# Refining an antibody against a DjlA N-terminal domain protein

The target was a co-chaperone DjlA N-terminal domain-containing protein from Gammaproteobacteria: MSIASLSGILKIFSGSEPSAEEQAQLAKEVMLMTLARATASDTNIKDIEIEKVREVLLARTGDDFSSSEIRVAANSELYEKAPLDKYLSTSAKQMSSADRVSIAQALAEVIQADGRVSNPEINFFNACVSALGITAAELMGLNGES

The starting antibody Fv had these variable domains: VH: QVQLQESGAELVRPGASVKLSCKASGYTSTRDIFNWVKQRPGQGLEWIGNINTSNGKTNYNQKFKDKATLTVDKSSNTAYIQLSSPTSEDSAVYYCTRLLRLVLYWGQGTTLTVSA VL: DIQLTQSPALMSASPGEKVTMTCSASSSDIVIYWYQQKPRSSPKPWIYLTSKLASGVPARFSGSGSGTSYSLTISSMEAEDAATYYCQQGSDYPHTFGGGTKLELK

Folding the sequences together gives this model.
Amino acid sequence: MSIASLSGILKIFSGSEPSAEEQAQLAKEVMLMTLARATASDTNIKDIEIEKVREVLLARTGDDFSSSEIRVAANSELYEKAPLDKYLSTSAKQMSSADRVSIAQALAEVIQADGRVSNPEINFFNACVSALGITAAELMGLNGES
Amino acid sequence: QVQLQESGAELVRPGASVKLSCKASGYTSTRDIFNWVKQRPGQGLEWIGNINTSNGKTNYNQKFKDKATLTVDKSSNTAYIQLSSPTSEDSAVYYCTRLLRLVLYWGQGTTLTVSA
Amino acid sequence: DIQLTQSPALMSASPGEKVTMTCSASSSDIVIYWYQQKPRSSPKPWIYLTSKLASGVPARFSGSGSGTSYSLTISSMEAEDAATYYCQQGSDYPHTFGGGTKLELK
């Protein structure tokens, strides 16, 4: 099952029970969805490099997604049905604190890659963190060992 | 833990080129951005510039463009600043900093004294 | 260049007092960091992303602001809070710092 298909997220959001394989991949799917969405042209975020997204995804998931797979995830037809924060909040209910924090860590690494941080990037980061149910205490530990 | 280990204090003659170093440990990435910051005694902080360890790309504060040269050794994750033709105006503490997951971490600083 | 103006340059507070210091920017659409520096020490991360506390920072500290106006607040002054506080923007090159606010225990 390809993580790029987001099948675990689709089943959870639709109210269907994901398979054991889909449940095991959920954190990776959510990470892909989140990082890829940061690259979408209609998110009002500038200067997120797809190659950095690939690098972070490889390091954290073990999967080497192509630029085309990331673009497909970023522009998924899912976003015609509901915004990203709805998919994140629904999926977060089935993820550990460690998995949710890891996604925030990955997003932070992507945002900071060119040495500058913009308000649209921080607004996106804050929206994702909120949707994932990440607490203030967990954010203070964002730079903990992973 | 994130750690930035800077080279030791330097006392140099005017005009004698000097090179300071900063080695990162703990969390490492092939695309680390190292910044250099100057603080003169009793004064505020000035950003000198930064360098990307993966490709060597630099951005300089225009004030320091002819004073500072930033380089990096990828294999050791070590950043360098070379100061050309130092004068008494260059006597300061030089900090390296690293942005890690949106938090800026600071080295202990290197004191440079340029003698009369 | 984005200029950051901190005010006041110097202030005093007694234990238990609420402290507010400001950082005004010459441009909007920036992200503000705050650092605490004590004598003979390097600056320490204190507040990042305008409002989030760095690791180990007491809950009595908060950061807020938007547009061109940002602040650091201590809800109840403690003796250990006496230090110089710097704001910094990392959104545009060159990165710039405010001139600092020195906070003294009264």

The site centred on a target loop, Asp114 to Ser118, between a helix bearing Gln112 and another bearing Asn119, Ile122 and Phe125. Residues marked heavy or light are the antibody's, numbered sequentially along each chain, and all others are the target's. Every structure and binding change here was computed, not measured.

## The CDR1 loops and the rim

The first mutant was heavy T30S + light D29E. Heavy Thr30 had no steady contact, while light Asp29 hydrogen-bonded to Asn119. Predicted binding was essentially unchanged, and the starting design stayed. Light Glu29 only grazed Asn119, and its two neighbours lost contacts there, so these particular contacts seemed dispensable.

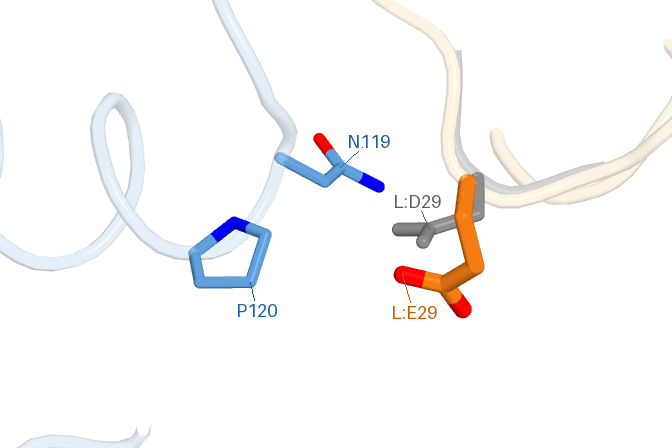
Light D29E beside target Asn119 and Pro120, with the old side chain gray, the new one orange and target residues blue. Throughout, dashed lines are the polar contacts of just the one model drawn; the text goes by what most predictions agree on, which may be fewer bonds.

Next came heavy Y27R + light H95Q. Heavy Tyr27 lay against Asn143, Gly144 and Glu145, and light His95 hydrogen-bonded to the Gly115 backbone. The modelled interaction held level, so neither replacement was kept. Heavy Arg27 traded broader packing for a salt bridge with Glu145, perhaps an even exchange, while light Gln95 preserved the backbone bond.

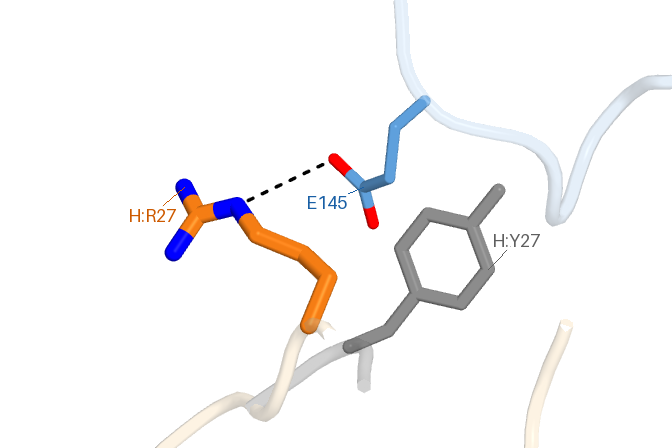
Heavy Y27R near target Glu145, with the old antibody laid onto the new pose.

## The Gln112 helix and the Asn119 edge

Heavy R101Y + light G90N altered both CDR3 loops. Heavy Arg101 formed a salt bridge with Glu109 but sat near the like-charged Arg60, and light Gly90 bonded backbone to backbone with Val117. This mutant was predicted to bind better and became the best design so far. Heavy Tyr101 hydrogen-bonded to Arg60 and packed along Gln105, Ala108 and Glu109, while light Asn90 kept the Val117 bond. Relief of charge repulsion plausibly helped, though neither replacement was tested alone.

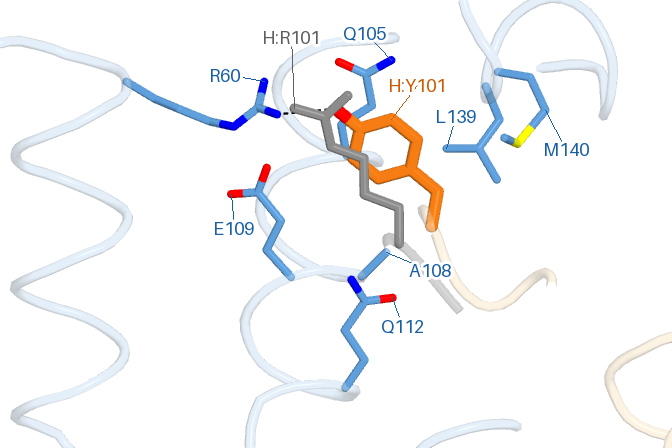
Heavy R101Y among target Arg60, Gln105, Ala108, Glu109 and Gln112.

In light V31D + S55G, the outgoing valine touched Val117, Ser118, Asn119 and Ile122, and the serine only brushed Leu142. The modelled interaction got much weaker, and the pair was dropped. Light Asp31 retained only Ile122, and light Gly55 remained peripheral. Placing a charge against a partly hydrophobic surface was the likeliest cost.

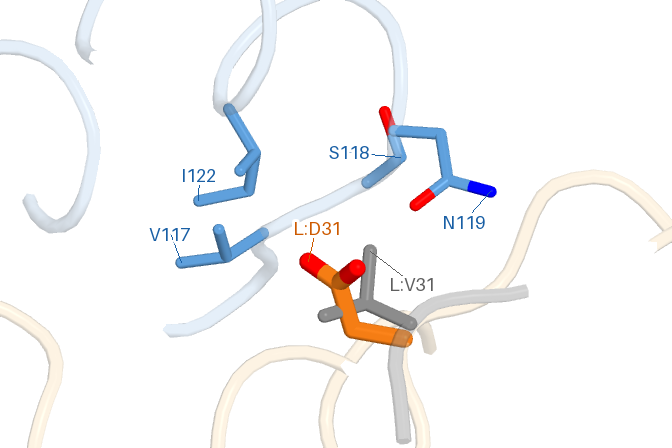
Light V31D against target Val117, Ser118, Asn119 and Ile122.

Light D29N + I30V followed. The aspartate now bonded to Asn119 through its backbone, with the isoleucine scarcely in contact. Predicted binding improved, and both replacements were carried forward. The backbone bond passed to light Val30, leaving light Asn29 barely touching. That swap explains little, but losing a negative charge may have helped.

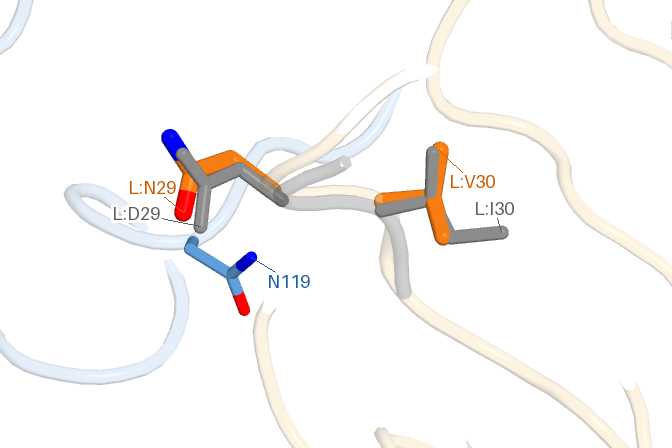
Light D29N + I30V beside target Asn119.

## CDR-H3 and the central loop

Heavy L100A + Y101S shortened a leucine resting on Asn143 and the tyrosine bonded to Arg60 and Gln112. The mutant was predicted to bind about equally well and was not adopted. Heavy Ala100 grazed Gln112, and heavy Ser101 touched only Leu142. New contacts, from heavy Tyr27 to Arg60 and heavy Ile33 to Gly115, may have compensated. The ring was evidently not essential in this combination.

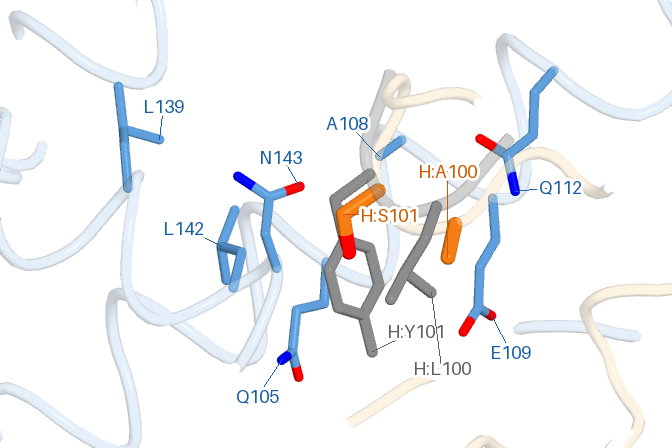
Heavy L100A + Y101S near target Gln105, Ala108, Glu109, Gln112 and Asn143.

Heavy L102Y replaced a leucine nestled among Ala108, Ile111 and Phe125, its backbone bonded to Gln112. Predicted binding fell sharply, so the leucine stayed. Heavy Tyr102 still reached Ile111 and Phe125, but the Gln112 bond vanished, as did heavy Tyr101's bonds to Gln112 and Arg60. The larger ring probably pushed the loop out of place.

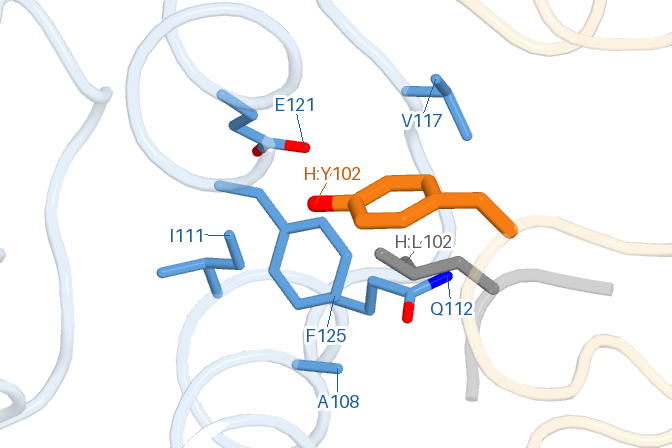
Heavy L102Y among target Ala108, Ile111, Gln112, Val117 and Phe125.

Heavy Y101G + light N90A removed the tyrosine lying along the Gln112 helix and the asparagine whose backbone paired with Val117. This mutant was predicted to bind far worse and was discarded. The model could not place it reliably, so its contacts are unknown. Since serine had been tolerated at heavy 101, glycine's flexibility or the light replacement were likelier causes than loss of the ring alone.

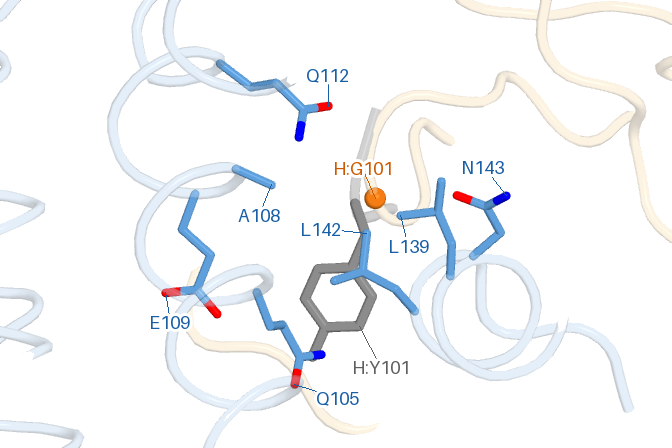
Heavy Y101G shown with target Gln105, Ala108, Glu109 and Gln112.

Light K52S + Y93L changed a lysine hydrogen-bonded to Asn126 and a tyrosine that bonded to the Asp114 backbone while covering Gly115 and Arg116. The modelled interaction weakened greatly, and neither was retained. Light Ser52 made no lasting contact, and light Leu93 kept only Arg116. Neither could reproduce the old hydrogen bond, and either loss may have mattered.

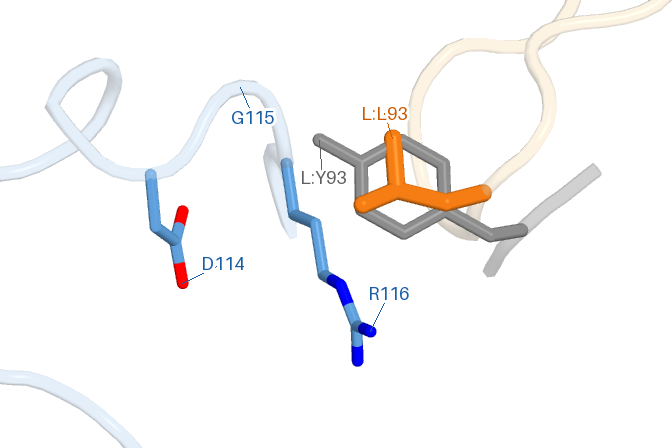
Light Y93L beside target Asp114, Gly115 and Arg116.

Heavy L99P altered a residue that both packed against Gln112 and bonded to it through the backbone. A weaker modelled interaction left the best design so far in place. Heavy Pro99 kept the packing but lost the bond, and heavy Leu102's bond to Gln112 went too. Proline lacks an amide hydrogen and restricts the backbone, which probably disturbed this grip.

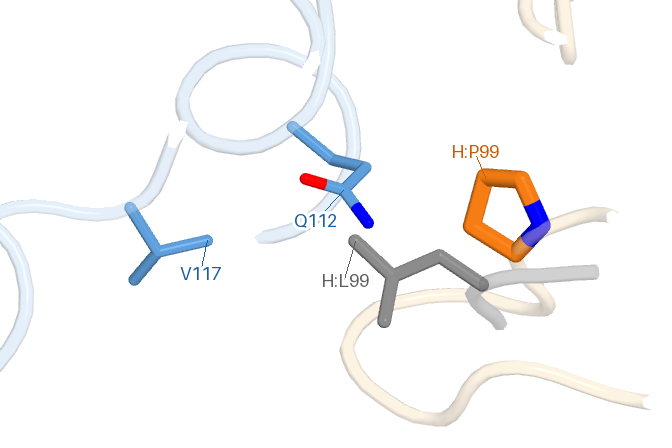
Heavy L99P near target Gln112 and Val117.

Light N90Q + S91L changed two residues hydrogen-bonded to the Val117 backbone. Predicted binding was much worse, and the pair was set aside. Light Gln90 maintained its bond, whereas light Leu91 merely lay against Ser118. Losing the serine hydroxyl was a plausible cause, although the longer glutamine may have contributed.

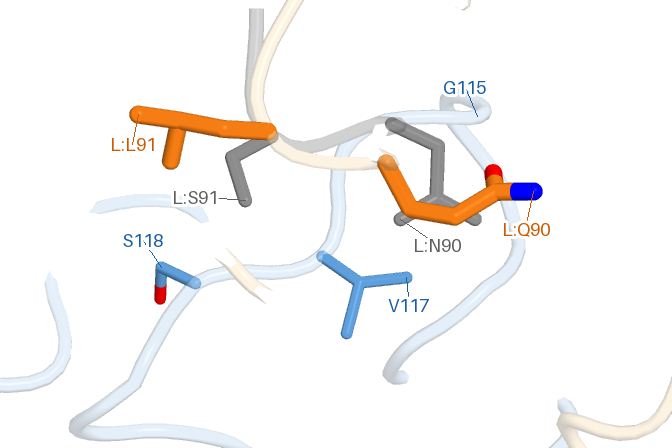
Light N90Q + S91L along target Gly115, Val117 and Ser118.

Heavy L100V trimmed the leucine that leaned on Asn143. The modelled interaction got stronger, making this the best design so far. Heavy Val100 hardly touched Gln112 or Asn143, but heavy Ile33 gained contact with Gly115. A smaller side chain may have let the loops settle closer. Alanine had accompanied the same new contact without a net gain, though that mutant also lacked heavy Tyr101.

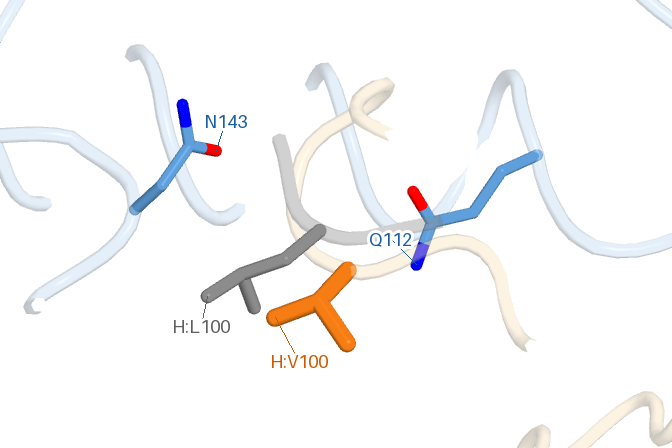
Heavy L100V near target Gln112 and Asn143.

## The Asn119 to Asn126 helix

Light N29D restored the starting aspartate where the asparagine's backbone now bonded to Asn119. The mutant was predicted to bind worse, so asparagine remained. Light Asp29 still hydrogen-bonded to Asn119, while farther away heavy Tyr27 lost a bond to Glu109. This single replacement suggested that a neutral residue suited the position, consistent with glutamate having been no better than aspartate.

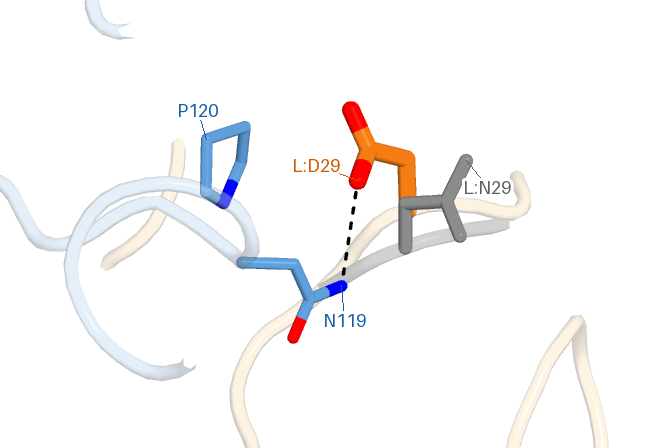
Light N29D beside target Asn119 and Pro120.

Heavy S54N + light L49E changed a serine with no stable contact and a leucine packed against Ile122 and Phe125. The modelled interaction became far weaker, and both were rejected. Heavy Asn54 just reached Glu55. Light Glu49 gained a hydrogen bond to Asn126 but left Phe125, probably a poor trade on a hydrophobic patch.

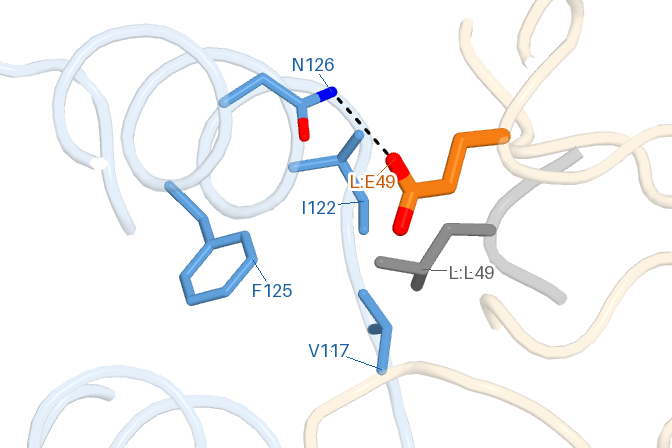
Light L49E among target Val117, Ile122, Phe125 and Asn126.

## The whole interface

The best design overall carried heavy L100V + R101Y and light D29N + I30V + G90N. It was predicted to bind far better than the start, with a confidently modelled interface.

Its sequences were: VH: QVQLQESGAELVRPGASVKLSCKASGYTSTRDIFNWVKQRPGQGLEWIGNINTSNGKTNYNQKFKDKATLTVDKSSNTAYIQLSSPTSEDSAVYYCTRLVYLVLYWGQGTTLTVSA VL: DIQLTQSPALMSASPGEKVTMTCSASSSNVVIYWYQQKPRSSPKPWIYLTSKLASGVPARFSGSGSGTSYSLTISSMEAEDAATYYCQQNSDYPHTFGGGTKLELK

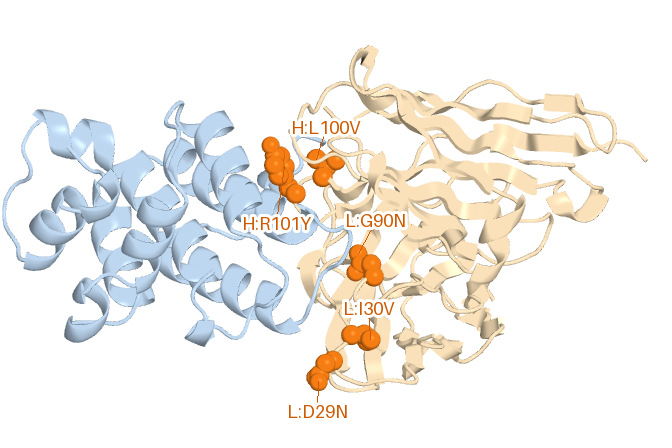
The final complex, with the target pale blue, the antibody pale orange and the side chains that differ from the start as orange spheres.

The predictions favored a CDR-H3 whose backbone gripped Gln112 through heavy 99, 101 and 102, with leucine at heavy 102 fitting among Ala108, Ile111 and Phe125. They preferred valine to leucine at heavy 100, and a neutral residue such as tyrosine at heavy 101, near Arg60.

On the light chain, they favored hydrophobic Val31 and Leu49 against Ile122 and its surroundings, and neutral Asn29 by Asn119. Paired mutants also supported keeping light Asn90, Ser91 and Tyr93 along the target loop's backbone, and light Lys52 at Asn126, though their individual shares were unresolved. The changes to avoid were acidic residues at light 29, 31 or 49, a bulky ring at heavy 102, proline at heavy 99 and possibly glycine at heavy 101.